Scientist: How does a small helical protein hold on to a surface where greasy and aromatic side chains lie between charged ones? It has to cover the nonpolar parts without stranding a charge away from water. That is the problem at this site on the CRISPR-associated endonuclease Cas3-HD from Thermoproteaceae.

The target sequence is: MSCCAYFRGRDCLQTYEDHITQALEACERLRPYYGRWMEKAFGTADAAALAVEFHDLGKLAKAYIAGNRARYRHEVLGAYFALKTLQTEARYYVAAAVALHHEPMILAAYAGELGERAIHVSTLRAMLKDSDLSLGCTPNYSYRPEVAAALREWASRPPTADDVADAFQELAVYLSGGAPEEARVKRLRVAGLLHVLTVCDNWGARGRPGEGTFISRYMTVSELGL

The starting minibinder, 81 residues long, is: SKEEIVEKLLKSIKEGKVSMEDVIIVFLYMMNDGTFDELEEVLKIFNAFERKAEENGEEEFVEFDPDENEILERLIKKMEQ

Structure prediction before any mutation:
Amino acid sequence: MSCCAYFRGRDCLQTYEDHITQALEACERLRPYYGRWMEKAFGTADAAALAVEFHDLGKLAKAYIAGNRARYRHEVLGAYFALKTLQTEARYYVAAAVALHHEPMILAAYAGELGERAIHVSTLRAMLKDSDLSLGCTPNYSYRPEVAAALREWASRPPTADDVADAFQELAVYLSGGAPEEARVKRLRVAGLLHVLTVCDNWGARGRPGEGTFISRYMTVSELGL
Amino acid sequence: SKEEIVEKLLKSIKEGKVSMEDVIIVFLYMMNDGTFDELEEVLKIFNAFERKAEENGEEEFVEFDPDENEILERLIKKMEQ
């Protein structure tokens, strides 16, 4: 049985696998435009593909599959796994982009951009404490080794609300640290990665019944000069 | 062609009808070939588009302020390089 990226009621209107593979298609087609920048910023042009593959991991949790609870946010768990599984400094930027991809202006405070509307660690802990954070579905596509490692760890030991809260505090400390010019570079790195992720994510939502995303309604990949 | 893309983008600015697609195209070219400051400029335009579109009921096209148009025109002309 396929995992789900988009529910309407109890019906799955887009599989997780279709969403991720479509987003990865956009990621590959756009690589000539972002790859050199990401190699310089993160040591790898694969930062975009990693962000795509981690961004919706929280949709694999039992809490998500059992039904939308107003307080469970899938991007939080995806960011957690990106931060805890990836081994390079890029993990902070991938996690930040994943955390922000659903509500970027409200969550920008974790990246140090706006400051006033951050989700507090205690609020995050309360949001997750009653949610079943165990792995509920294993996706059926050829995922990267880093994602496979995250899924194995998830299956063996689900994170607690405290684990996730601690990870977000670590992320906030990293992103707010350093001299003013270093903080500006960190914000630019998060914003650049986030915007590439957003374009890919919107492309990945193609084919959902009803209203498409803002980008997919008015743009094709060919119109980007590809 | 790149020349055709540039002509379309400049026309969009002149007509006061810039789309999110137009901003994304400029963004991707600036990631590839822009300076640090130019990339920061286009990201600010990206955010300005979202704000203006939201304020005007999620309009598909935005008319930017003269300063924003000047920035976009400069970035777009650099794409022909």

Colleague: All the structures and outcomes here come from a structural model, so they are plausible predictions that no measurement has checked. Each step makes swaps in the binder and is compared with the reference, the best design so far.

Scientist: What happens with lysine in place of Glu40 and glycine in place of Asn47?

Colleague: The variant is predicted to bind far more weakly, with no reliable placement on the target. Glu40 forms a salt bridge with the target's Arg184, which lysine would repel. Asn47 only grazes the target, but glycine could loosen its helix, so either swap may be responsible.

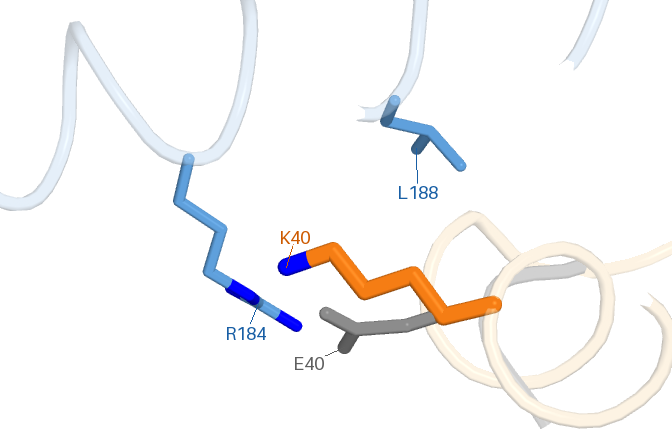
Lysine in place of Glu40, overlaid on the earlier pose near target Arg184 and Leu188, with the old side chain gray, the new one orange and target residues blue. In every panel, a dashed line is a polar contact in that particular model; the discussion ignores those that don't recur across predictions.

Scientist: And phenylalanine in place of Leu28, with leucine in place of Phe46?

Colleague: That comes out ahead in the prediction and becomes the reference. Leu28 touches the target's Tyr33 and Leu224; in a shifted pose, Phe28 also reaches Leu30, Val196 and Val199. Leu46 keeps the contact with target His195. The ring probably fills a nonpolar hollow better, though the swaps are not separated.

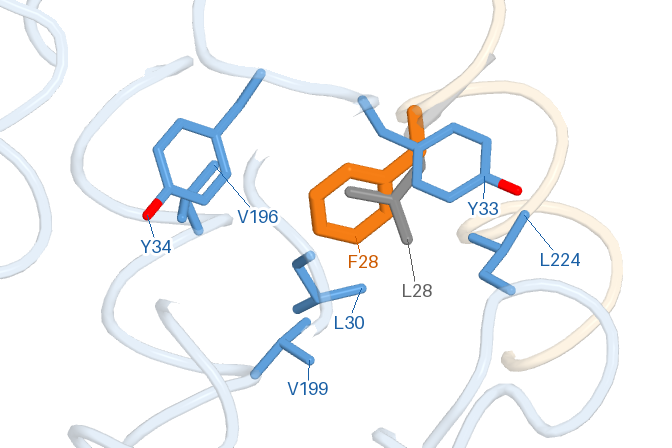
Phenylalanine in place of Leu28, with target Leu30, Tyr33, Val196, Val199 and Leu224.

Scientist: How about tyrosine in place of Phe27 and leucine in place of Met31?

Colleague: They underperform badly in silico, leaving the pose uncertain. In the reference, both positions lie against the target's Gly192 and Val196, with Phe27 also on His195 and Met31 on Tyr34 and Trp37. Such close packing may leave little room for a hydroxyl or a branch.

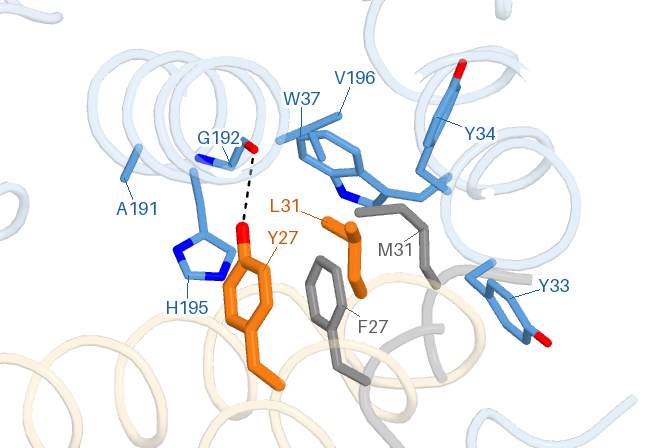
Tyrosine in place of Phe27 and leucine in place of Met31, near target Trp37, Gly192, His195 and Val196.

Scientist: What about methionine in place of Tyr29 and tryptophan in place of Met31?

Colleague: Much weaker binding is predicted, and no dependable pose emerges. The Tyr29 ring that rests on the target's Tyr33 and Leu224 is gone, and rigid tryptophan may be too bulky for the space methionine occupies.

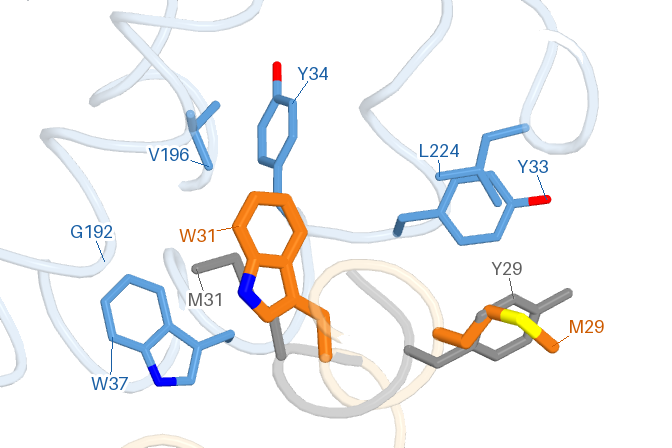
Tryptophan in place of Met31, overlaid on the earlier pose near target Tyr34, Trp37, Gly192 and Val196.

Scientist: Suppose we have tyrosine in place of Lys8 and glutamine in place of Met31?

Colleague: The design comes out far behind in the prediction, without a trustworthy pose. Tyrosine cannot make Lys8's salt bridge to target Glu223. Glutamine resembles methionine in length, but burying its polar amide would probably be costly.

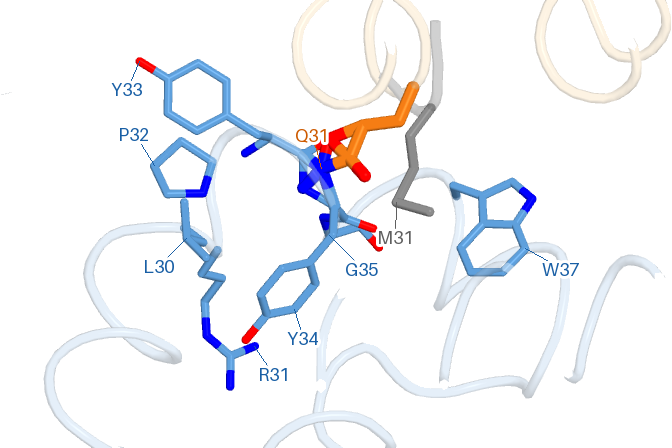
Glutamine in place of Met31, with target Tyr33, Tyr34 and Trp37.

Scientist: Next, alanine in place of Met20 and lysine in place of Glu54?

Colleague: This variant is predicted to bind much more weakly. Met20 leans on the target's Arg217 and Tyr218, whereas alanine makes no lasting contact, and the binder's Phe28 also loses target Leu224. Position 54 only brushes target Met105 either way, so the shortened side chain is the likelier cause.

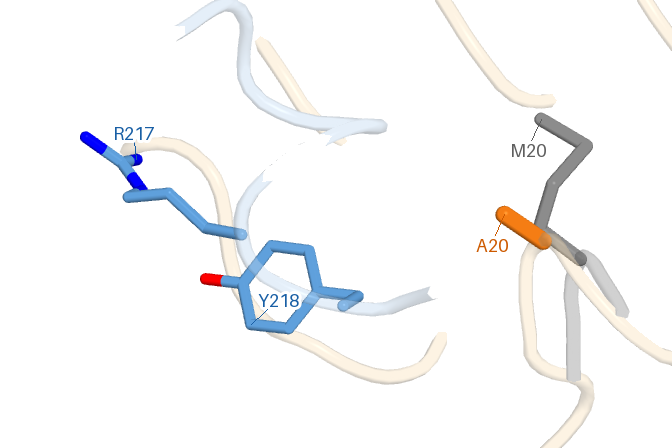
Alanine in place of Met20, with target Arg217 and Tyr218.

Scientist: What does leucine in place of Met31 do alongside tyrosine in place of Leu43?

Colleague: In silico, it underperforms by a wide margin. Leu31 keeps the target's Tyr34 and Trp37 but loses Gly192 and Val196. Tyr43 gains target Tyr110 and a hydrogen bond to the Gly192 backbone, yet gives up Leu188 and His195 as the pose shifts. The new bond apparently cannot pay for the disturbed packing.

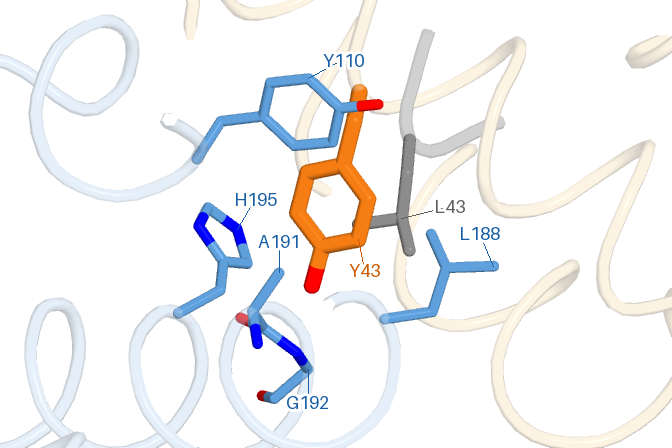
Tyrosine in place of Leu43, with target Tyr110, Leu188, Ala191, Gly192 and His195.

Scientist: And histidine in place of Tyr29, with lysine in place of Glu50?

Colleague: That comes out behind in the prediction. Lys50 hydrogen-bonds to target His195, which Glu50 hardly reaches. But the smaller, more polar His29 does not hold Tyr29's contacts with the target's Tyr33 and Leu224, and the binder's Phe28 leaves Leu224 too. Those losses may outweigh the gain.

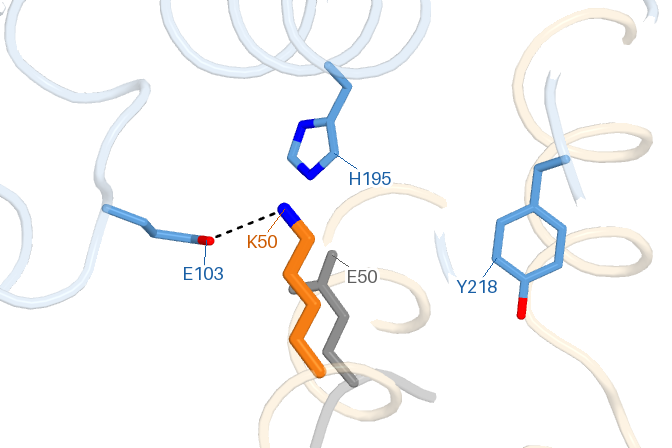
Lysine in place of Glu50, with target Glu103, His195 and Tyr218.

Scientist: How does leucine in place of Phe28 fare with alanine in place of Leu39?

Colleague: It is predicted to bind far more weakly, and its position becomes uncertain. This reverses the earlier enlargement at 28 and trims the side chain lying on the target's Trp37 and Leu188. The starting design holds a pose with Leu28, which casts suspicion on Ala39 or the combination.

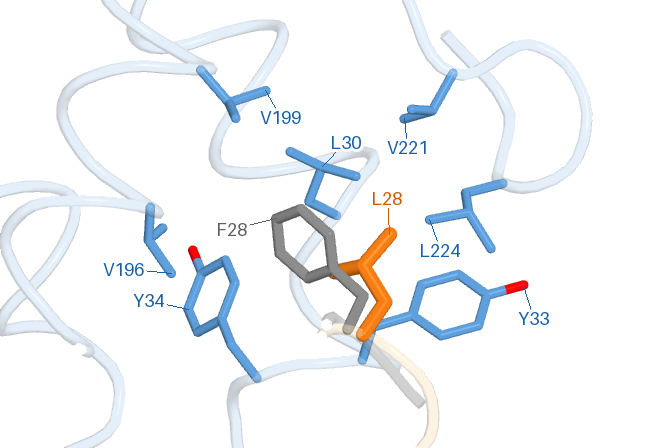
Leucine in place of Phe28, overlaid on the earlier pose near target Tyr33, Val196, Val199 and Leu224.

Scientist: What of tryptophan in place of Phe27 and isoleucine in place of Leu39?

Colleague: The pair falls far behind in the prediction, with no settled pose. Both swaps stay hydrophobic but alter shape. Tryptophan may crowd the target's Gly192 and Val196, while isoleucine branches nearer the backbone and may fit poorly against its Trp37 and Leu188.

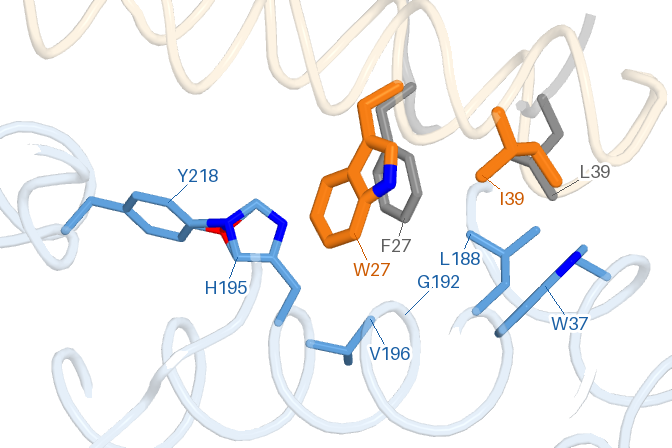
Tryptophan in place of Phe27 and isoleucine in place of Leu39, near target Trp37, Leu188, Gly192 and Val196.

Scientist: Now leucine in place of Met31 with isoleucine in place of Leu43?

Colleague: These underperform heavily in silico. Leu31 again misses the target's Gly192 and Val196, Ile43 loses its Leu188, and the binder shifts, with Phe28 leaving target Val199 and Leu224. Methionine's unbranched chain seems to reach where leucine cannot.

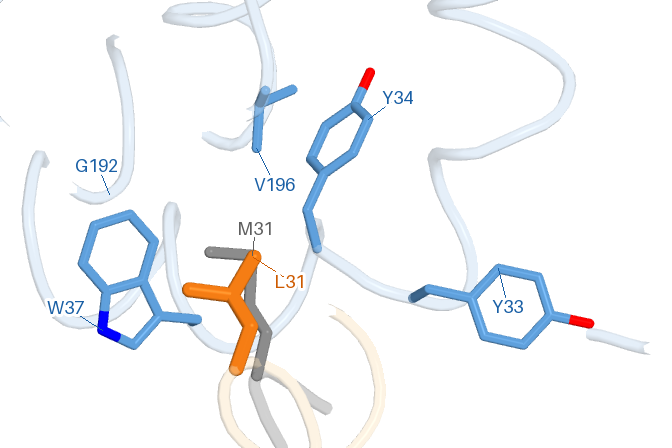
Leucine in place of Met31, with target Tyr34, Trp37, Gly192 and Val196.

Scientist: What about tyrosine in place of Ile24 and tyrosine in place of Glu50?

Colleague: This design is predicted to bind more tightly, and it is the new reference. Tyr24 keeps target Val199, trades Tyr218 and Val221 for Met219 and His195, and hydrogen-bonds to that histidine. Where Glu50 contributes little, Tyr50 covers the target's Pro104, Phe214 and Ile215. Either ring could help by burying more nonpolar surface.

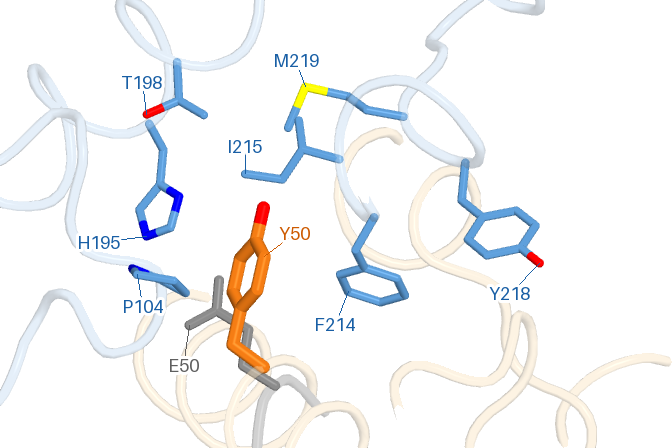
Tyrosine in place of Glu50, with target Pro104, His195, Phe214 and Ile215.

Scientist: And methionine in place of Ile5, with lysine in place of Phe36?

Colleague: The prediction comes out about level, so the reference stays. Met5 loses Ile5's contact with target Glu223. Lys36 keeps the target's Leu188 and forms a salt bridge with Glu181, but gives up packing on Val185 and Arg184, whose positive charge is now close by. Gains and losses may cancel.

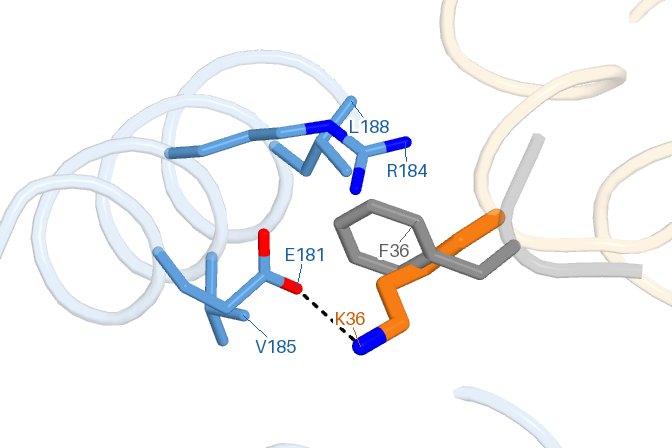
Lysine in place of Phe36, with target Glu181, Arg184, Val185 and Leu188.

Scientist: Then methionine in place of Leu43 and aspartate in place of Tyr50?

Colleague: Predicted binding is much weaker. Met43 exchanges the target's His195 for Gly192. Short, charged Asp50 abandons target Pro104, Phe214 and Ile215, and the binder's Ala53 and Glu58 also lose Phe214. Uncovering that patch is a plausible cause, though Met43 may share the blame.

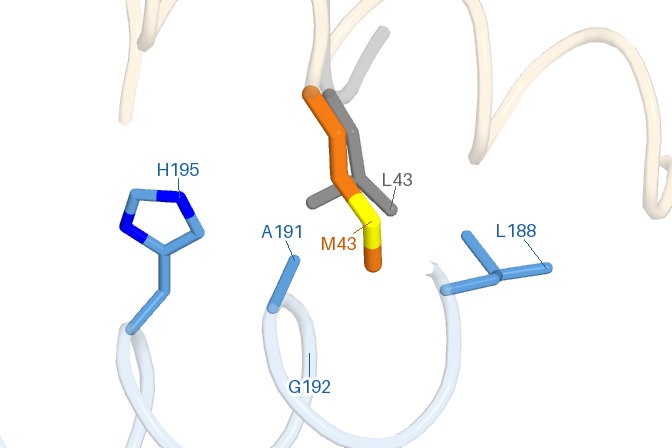
Methionine in place of Leu43, with target Leu188, Ala191, Gly192 and His195.

Scientist: How about leucine in place of Met31 with alanine in place of Glu59?

Colleague: It lands far behind in the prediction and has no reliable pose. Glu59 sits in a loop and only skims the target's Phe214 and Tyr218. Losing Met31's close fit is the likelier explanation, since every variant replacing it fares poorly, although always with a second swap.

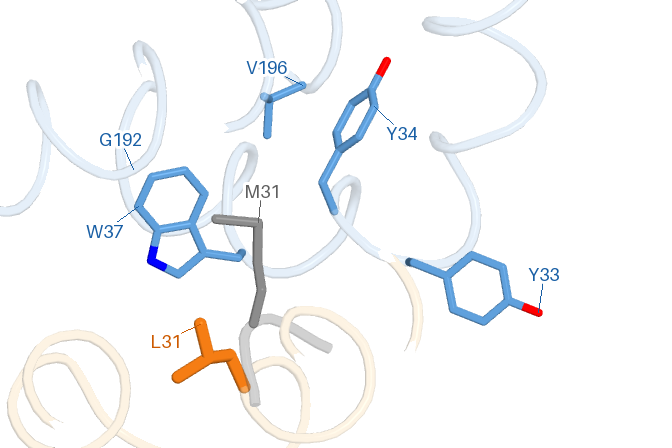
Leucine in place of Met31, near target Tyr33, Tyr34, Trp37 and Val196.

Scientist: What happens with lysine in place of Asn47 and leucine in place of Glu80?

Colleague: Predicted binding is essentially unchanged, and neither swap is kept. Position 47 trades contact with the target's Leu107 for a salt bridge with Glu113, while position 80 stays clear of the interface. Charge pairs near water often add little, because both partners are already well solvated.

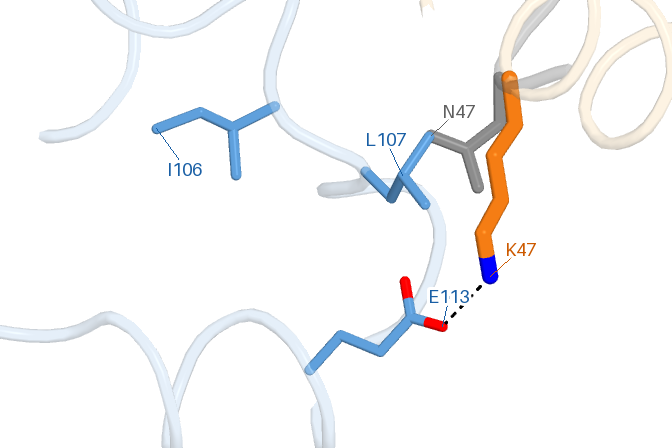
Lysine in place of Asn47, with target Ile106, Leu107 and Glu113.

Scientist: And proline in place of Leu39, with aspartate in place of Glu60?

Colleague: The variant greatly underperforms in silico, with no convincing placement. Proline lacks the backbone hydrogen a helix needs, and it removes the leucine packed against the target's Trp37 and Leu188. Shortening Glu60 may also cost its contact with target Tyr218.

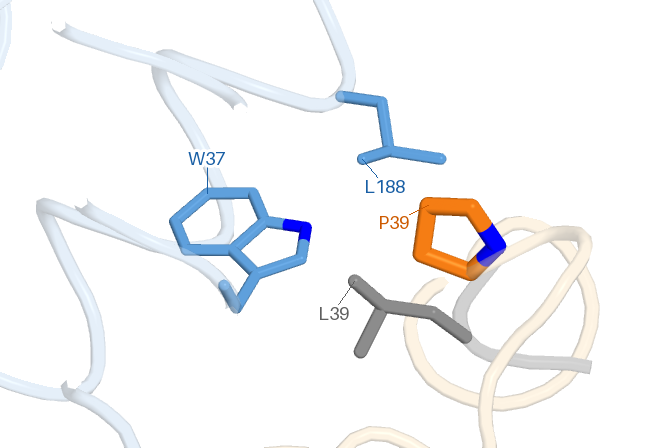
Proline in place of Leu39, overlaid on the earlier pose near target Trp37 and Leu188.

Scientist: What about threonine in place of Ile25 and alanine in place of Asn47?

Colleague: They come out ahead in the prediction, and both are kept. Ala47 lies against the target's Ala108, Ala109 and Tyr110, where Asn47 touches Leu107; a small, helix-favoring residue may allow a closer approach. The binder's Asn32 also rearranges, gaining hydrogen bonds to the backbone of target Pro32 and Tyr33 while surrendering some to Arg36. Thr25 has less contact than Ile25 with target Glu223 and Leu224, so its own contacts do not explain the gain.

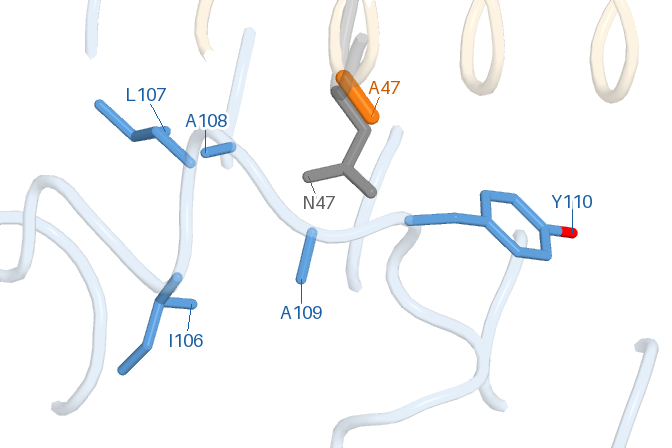
Alanine in place of Asn47, with target Leu107, Ala108, Ala109 and Tyr110.

Scientist: Which design is best overall?

Colleague: That last one, which is predicted to bind far more tightly than the start, with a confidently modelled interface. It carries Tyr24, Thr25, Phe28, Leu46, Ala47 and Tyr50.

Its sequence is: SKEEIVEKLLKSIKEGKVSMEDVYTVFFYMMNDGTFDELEEVLKILAAFYRKAEENGEEEFVEFDPDENEILERLIKKMEQ

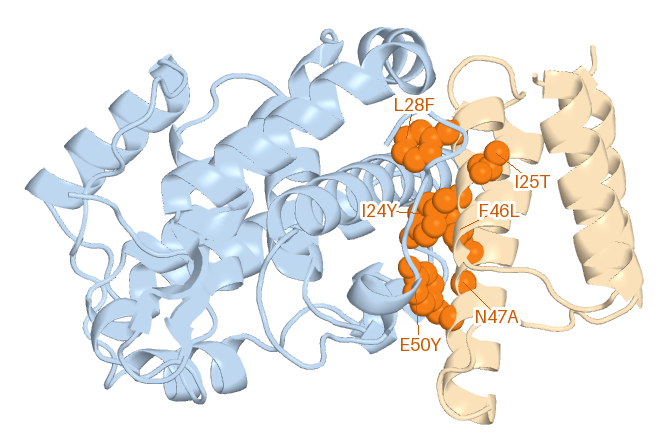
The final complex, with the target pale blue, the binder pale orange and side chains that differ from the start as orange spheres.

Scientist: So what does this target want from a binder?

Colleague: The predictions favor a closely fitted nonpolar core. Binder Phe27, Phe28 and Met31 cover the target's surface around Tyr33, Trp37, Gly192 and Val196, while Leu39 and Leu43 flank its Leu188. Around that core, they favor Tyr29 on target Tyr33, Tyr24 bonded to target His195, a long Met20 and an aromatic Tyr50 near target Phe214, and a small Ala47 beside target Tyr110.

At the rim, the favored design matches charges: binder Asp37 and Glu40 with target Arg184, Asp33 with Arg36, and Lys8 with Glu223. New salt bridges bring no clear predicted gain. Since the swaps come in pairs, individual effects remain inferences, but the predictions argue against reshaping positions 27, 31, 39 and 43, trimming side chains that cover nonpolar patches, reversing Glu40's charge, or putting proline or glycine into the contacting helices.